Researcher: The target is a putative crossover junction endodeoxyribonuclease from a prokaryotic dsDNA virus.

Target sequence: MSKVLRIDCPVVVLIPRKTKEPKKFRVNLNYTNNAHYLEYNKAKKLFKDMVEQILKDTGQDHIKFTKPVDVTAKLYKQSRRRSDKHNFIAANTKFLYDALTELGVLIDDNDDYVKMEVLHETEVDKDNPRVSYVFTERDEV

Starting nanobody, numbered sequentially along its chain: EVQLVESGGGLVQAGESLRLSCAASGSDPIMFRAGWYRQPPGKQREGVAAIFNINFPVYAESVKGRFAISKANAKNTVYLQMNSLRPEDTAVYYCKVTIDGEDYWGQGTQVTVSS

Predicted complex (target, then binder):
Amino acid sequence: MSKVLRIDCPVVVLIPRKTKEPKKFRVNLNYTNNAHYLEYNKAKKLFKDMVEQILKDTGQDHIKFTKPVDVTAKLYKQSRRRSDKHNFIAANTKFLYDALTELGVLIDDNDDYVKMEVLHETEVDKDNPRVSYVFTERDEV
Amino acid sequence: EVQLVESGGGLVQAGESLRLSCAASGSDPIMFRAGWYRQPPGKQREGVAAIFNINFPVYAESVKGRFAISKANAKNTVYLQMNSLRPEDTAVYYCKVTIDGEDYWGQGTQVTVSS
Repeated sequence: MSKVLRIDCPVVVLIPRKTKEPKKFRVNLNYTNNAHYLEYNKAKKLFKDMVEQILKDTGQDHIKFTKPVDVTAKLYKQSRRRSDKHNFIAANTKFLYDALTELGVLIDDNDDYVKMEVLHETEVDKDNPRVSYVFTERDEV
Repeated sequence: EVQLVESGGGLVQAGESLRLSCAASGSDPIMFRAGWYRQPPGKQREGVAAIFNINFPVYAESVKGRFAISKANAKNTVYLQMNSLRPEDTAVYYCKVTIDGEDYWGQGTQVTVSS
């Protein structure tokens, strides 16, 4: 039986601040390329903590891939405003793959273990912007 | 000291609805996550739904489309609206709240769905 992981990931992480409202860290390439190093690392750690909790909250925390996977990703945007979906998905995917590797869900995220990657047509979901992933373990002969 | 107050369980017939609530008190911390786990009879506890501090909800596949989680930040309360209930939703439902990296569990609320 092929293993399947289905996970929705947020496109924003809130970074706590002592004396101010939490800062929105947007998980897209334009934002992450301009982020301060310490803020970037904190956002990655918070994102990984969210991924770990999401896996538990959806009953998927026991899934461990031992073979290569194929991945599909679909961006749900907050508005119809034209945008480069690669900008959003690439940053989100980098955070997710790092998190899943550190959590032991993926062996590694290189070409040996992540094979096919498919980006679906985008959709609008104003109230729940997200990237939705399906990881499918390949059957080996 | 964080205290959780759960309410809303009971006995209903298949197809009916229930609304669970979980209020956190004791201090004024920032919730990282709030949600529910459930333990069906003779089975292990499983995740049902959760909502993160960014208003990001997640659901187990078995409840997607039927259950809706929401929160009222002014009341420090999370709600689980459970629609189209099925006998397999019968379980003890536990509120779980994560505050400052610490997990807190409610005492559990029985939900029983008769056919």

All structures here are modelled, so every effect on binding is a prediction, not a measurement.

What happens with F52->N and F56->L, both in the nanobody's CDR2?

Modeller: Predicted affinity decreases sharply. Originally F52 rests against target helix residues M50, Q53 and I54, and F56 against target D8, C9, P10 and R130. The candidate has no reliable pose. Losing both rings may remove too much packing, but their effects can't be separated.

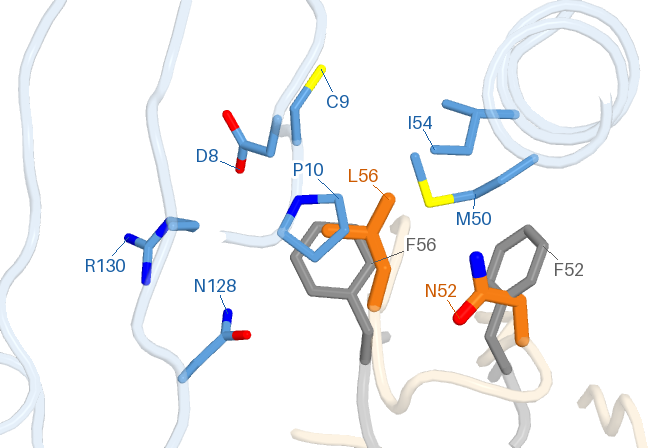
F52->N and F56->L near target P10, M50 and I54, with old side chains gray, new ones orange and target residues blue. Here and below, any dashes link polar atoms that lie close in one sampled model; a bond that most other predictions lack is treated as absent in the text.

Researcher: And F56->M alone?

Modeller: It is predicted to strengthen binding, and this candidate becomes the parent. Methionine keeps target C9 and P10 while giving up D8 and R130. Its flexible, nonpolar chain may fit there more comfortably than a rigid ring.

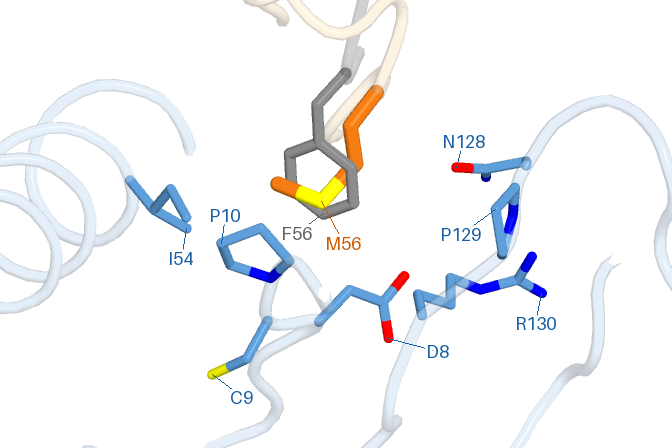
F56->M beside target D8, C9, P10 and R130.

Researcher: What about N53->S with P57->I in CDR2?

Modeller: Predicted affinity decreases. Either residue at 53 only grazes target L14. At 57, proline's packing on target N128 gives way to a backbone hydrogen bond. Proline may help shape the loop, though neither mutation is isolated.

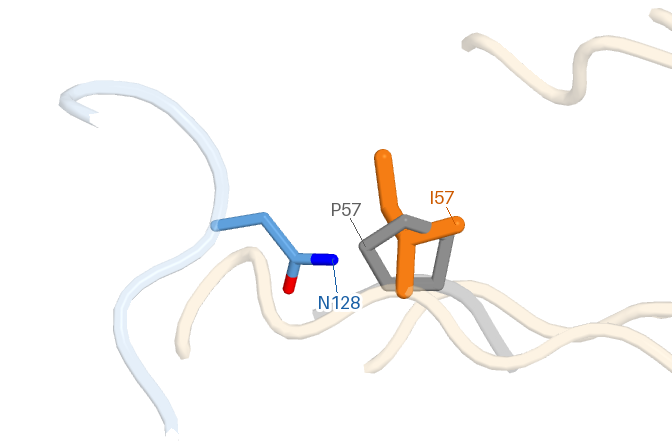
P57->I beside target N128.

Researcher: How does A50->Y in CDR2 fare?

Modeller: It is predicted to weaken binding greatly. The small alanine sits against target D57, and with tyrosine no dependable complex emerges. There is probably no room for a ring.

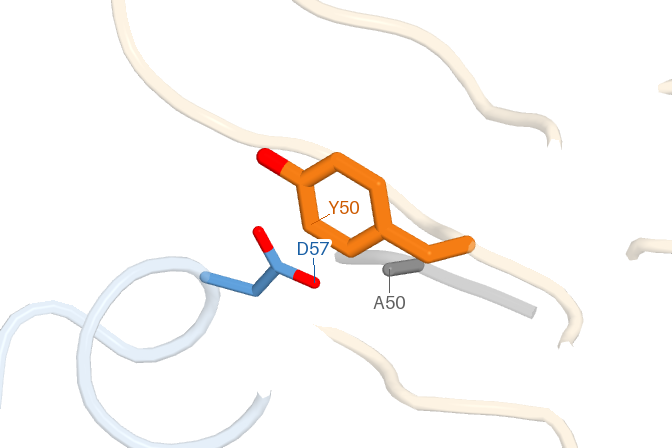
A50->Y beside target D57.

Researcher: Suppose we combine I30->R in CDR1 with F52->Y.

Modeller: Predicted affinity increases, and both mutations carry into the new parent. Y52 keeps the ring's packing on target M50, Q53 and I54, adding hydrogen bonds to target D57 and the backbone of Q53 and I54. Position 30 has no stable contact before or after, so the new hydroxyl is the likelier cause, though untested alone.

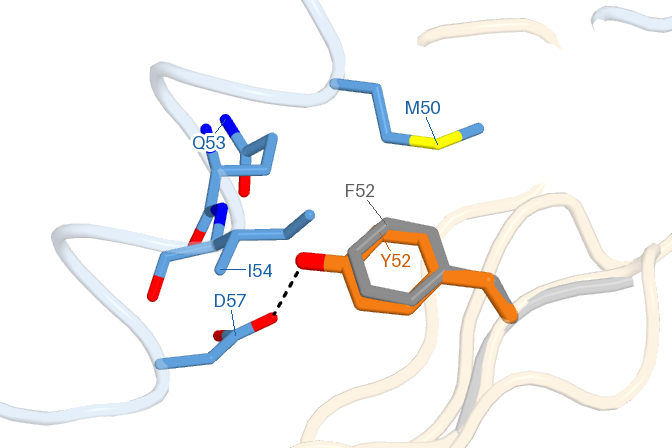
F52->Y beside target M50, Q53, I54 and D57.

Researcher: What does Y52->T do?

Modeller: Threonine is predicted to weaken binding. It packs only on target I54, losing M50, Q53 and the hydrogen bonds. It has a hydroxyl, but apparently lacks the reach.

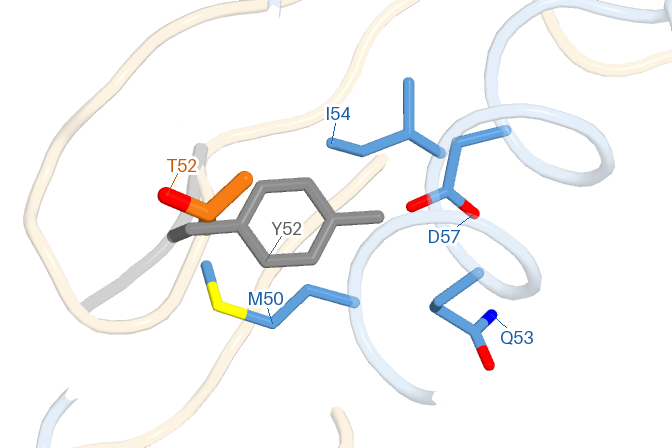
Y52->T with target M50, Q53, I54 and D57.

Researcher: And Y52->A?

Modeller: Predicted affinity decreases steeply. Alanine makes no lasting target contact, and the backbone hydrogen bond between framework V48 and target D57 also disappears. The tyrosine seems to help seat its neighbours.

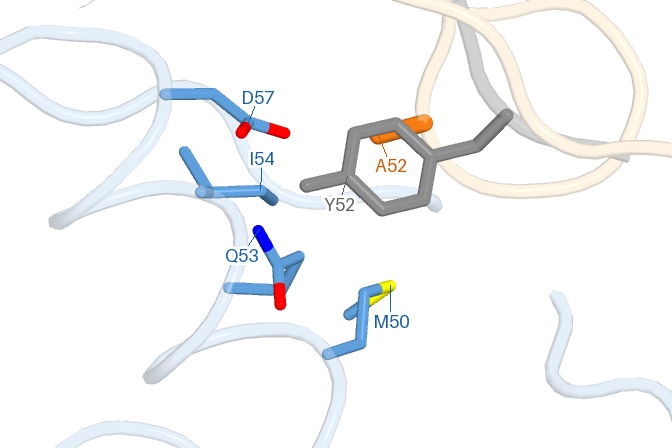
Y52->A near target M50, Q53, I54 and D57.

Researcher: What about the nanobody's I54->V with V58->R, both in CDR2?

Modeller: The pair is predicted to weaken binding severely. The parent's I54 lies against target P10, L14 and M50, and its V58 against target I54 and T58. The candidate cannot be placed reliably. Shortening one hydrophobic side chain or replacing the other with a long, charged one could be responsible.

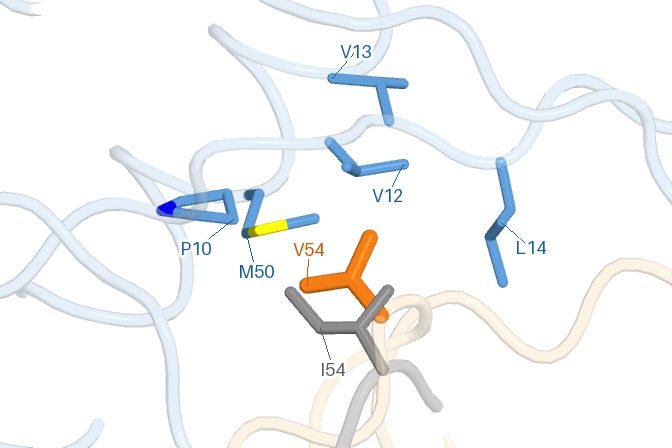
Nanobody I54->V beside target P10, V12, L14 and M50.

Researcher: How about Y52->R?

Modeller: There is a large decrease in predicted affinity, with no trustworthy pose. Arginine could in principle pair with target D57, but probably cannot replace the ring's packing along the helix.

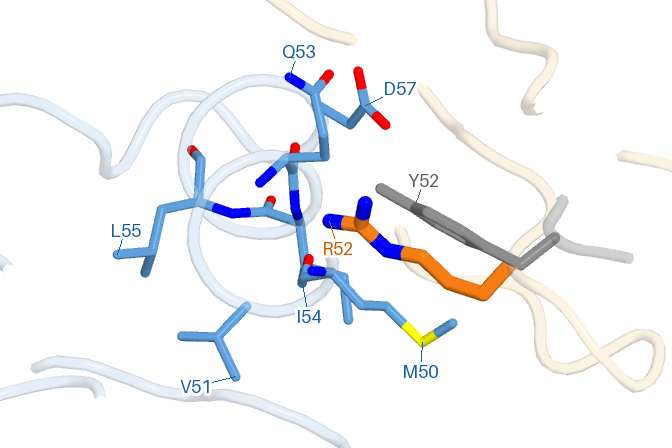
Y52->R laid onto the parent's pose, with target M50, Q53, I54 and D57.

Researcher: What happens with F32->N in CDR1?

Modeller: Predicted affinity is essentially unchanged, and the parent stays. F32 touches target M50 in the starting design, but in this parent it has no consistent contact, and neither does asparagine. There seems to be little to lose.

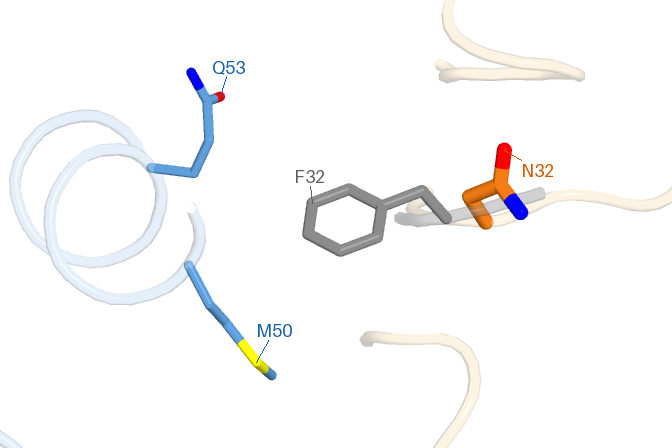
F32->N near target M50 and Q53.

Researcher: And the nanobody's I54->N with P57->K?

Modeller: Together they are predicted to weaken binding. N54 keeps target L14 and M50, loses P10 and hydrogen-bonds to the V12 backbone. K57 still packs on target N128 and adds hydrogen bonds to it and the D127 backbone. However, nanobody V48 and Y52 lose their bonds to the target's helix backbone, which may outweigh those gains.

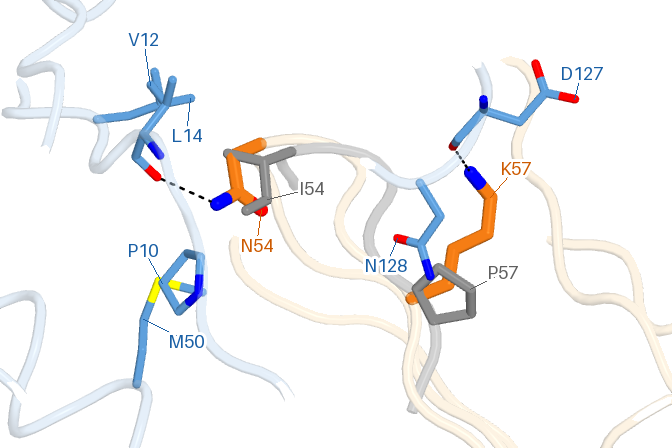
Nanobody I54->N and P57->K with target P10, V12, L14, M50, D127 and N128.

Researcher: What about N53->S with Y59->R in CDR2?

Modeller: Predicted affinity decreases. Before and after, position 53 just brushes target L14 and position 59 just brushes target T58, so the contacts don't explain it. Both candidates containing N53->S fall behind, but it never appears alone.

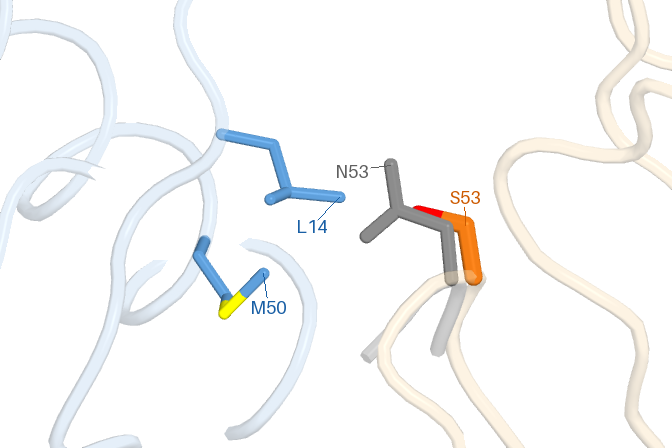
N53->S near target L14 and M50.

Researcher: And the nanobody's I54->N by itself?

Modeller: It is predicted to weaken binding. Asparagine retains target L14 but loses P10 and M50, and nanobody Y52 loses its hydrogen bond to the target's Q53 backbone. This nonpolar patch appears to suit a hydrophobic side chain better than an amide.

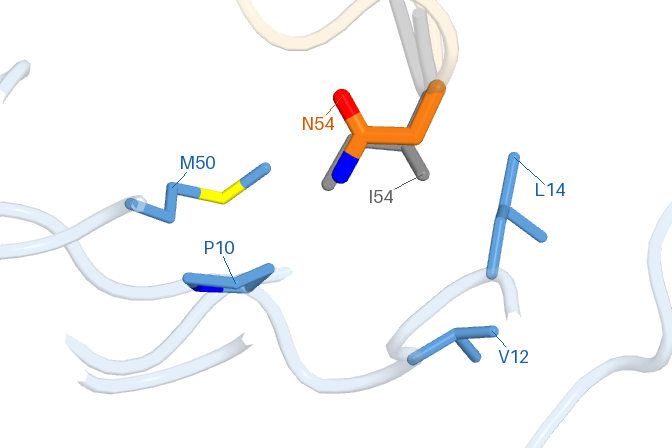
Nanobody I54->N among target P10, V12, L14 and M50.

Researcher: How does Y52->D compare?

Modeller: Predicted affinity decreases substantially. Tyrosine's packing and hydrogen bonds give way to a faint touch on target M50. The framework suffers too: V48 loses its bond to target D57, A60 its packing on T58, and E61 its salt bridge with R6. Repulsion from target D57 may compound the loss of the ring.

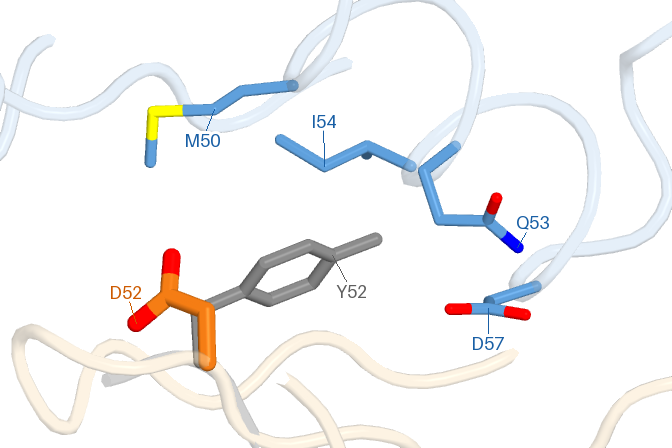
Y52->D near target M50, Q53, I54 and D57.

Researcher: What does M56->N do?

Modeller: It is predicted to weaken binding drastically. Methionine rests on target C9 and P10, whereas the asparagine candidate has no convincing pose. Since phenylalanine also packs there, the site probably needs a sizeable nonpolar group.

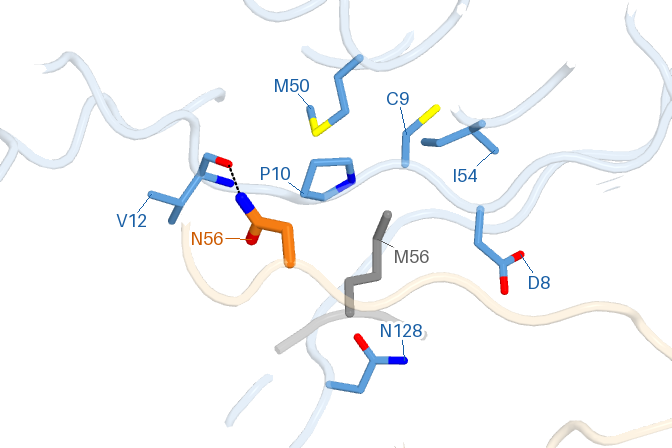
M56->N beside target D8, C9 and P10.

Researcher: And Y52->H?

Modeller: The decrease in predicted affinity is large. Histidine keeps the packing on target Q53 and I54 and the hydrogen bond to D57, while nanobody I54 gains contact with target V12. But target M50 and the bonds to the helix backbone are lost at position 52. The smaller, more polar ring may cover the helix poorly, though the contacts only partly explain so big a drop.

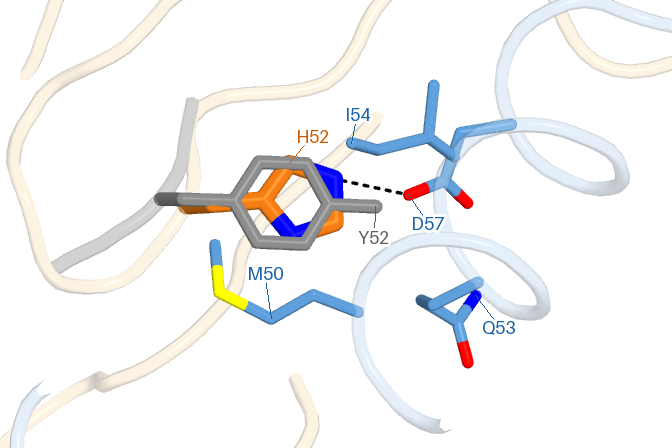
Y52->H against target M50, Q53, I54 and D57.

Researcher: What about Y52->G?

Modeller: Glycine is predicted to weaken binding greatly. It holds no contact with the target, and framework V48 and A60 lose their interactions with target D57 and T58. As with alanine, emptying this position seems to loosen the surrounding interface.

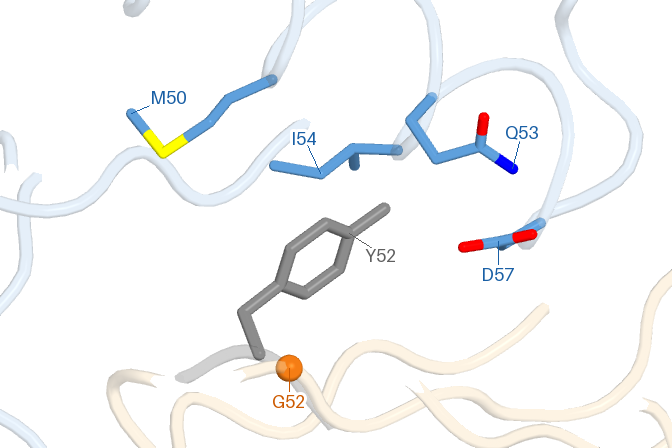
Y52->G near target M50, Q53, I54 and D57.

Researcher: How does F32->Y fare?

Modeller: Predicted affinity increases, making this candidate the parent. Y32 packs on target M50, which the previous parent's phenylalanine does not steadily do. That ring-on-methionine contact plausibly outweighs the loss of nanobody Y52's hydrogen bond to the target's Q53 backbone.

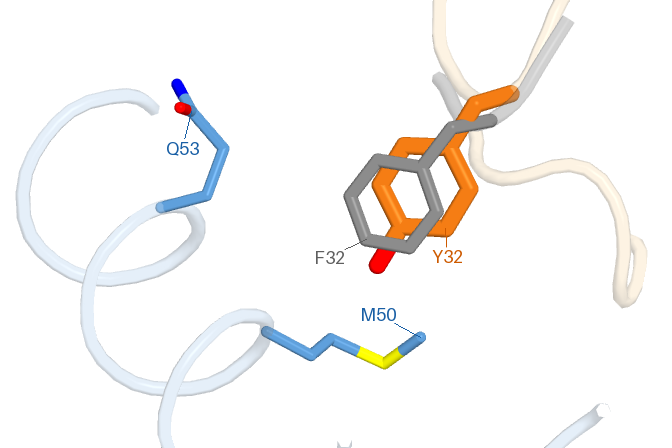
F32->Y beside target M50 and Q53.

Researcher: Which design is best overall?

Modeller: The one carrying I30->R, F32->Y, F52->Y and F56->M. Its predicted affinity is far above the starting design's, and its interface is modelled with confidence.

Final sequence: EVQLVESGGGLVQAGESLRLSCAASGSDPRMYRAGWYRQPPGKQREGVAAIYNINMPVYAESVKGRFAISKANAKNTVYLQMNSLRPEDTAVYYCKVTIDGEDYWGQGTQVTVSS

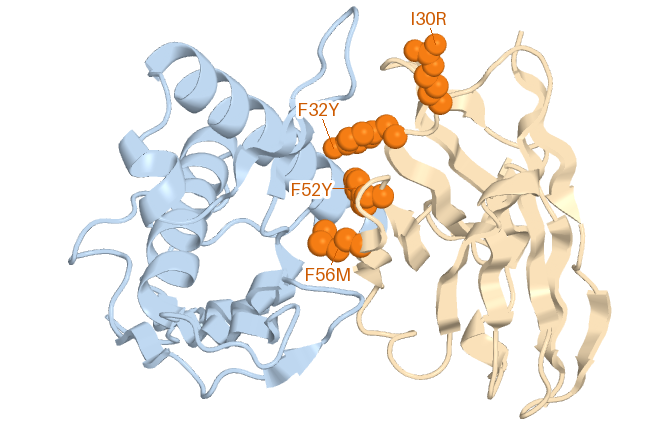
The final complex, with the target pale blue, the nanobody pale orange and side chains that differ from the start as orange spheres.

Researcher: So what does this target want from a binder?

Modeller: The predictions favor covering the target's helix from M50 to T58 and the nearby patch around P10 and L14. On the nanobody, that means tyrosine at 52 for both packing and hydrogen bonding, isoleucine at 54, methionine at 56, tyrosine at 32 against target M50, and a small residue at 50.

In the final model, nanobody R33 forms a salt bridge with target D57, which also hydrogen-bonds to Y37 and the V48 backbone. Nanobody E61 pairs with target R6, while V58 and A60 pack on target T58. Of these, only V58 is varied, and never alone.

The predictions argue against small, charged or histidine replacements at nanobody position 52, asparagine at 54 or 56, and a bulky ring at 50. They also suggest that new hydrogen bonds are a poor trade when the hold on the helix loosens.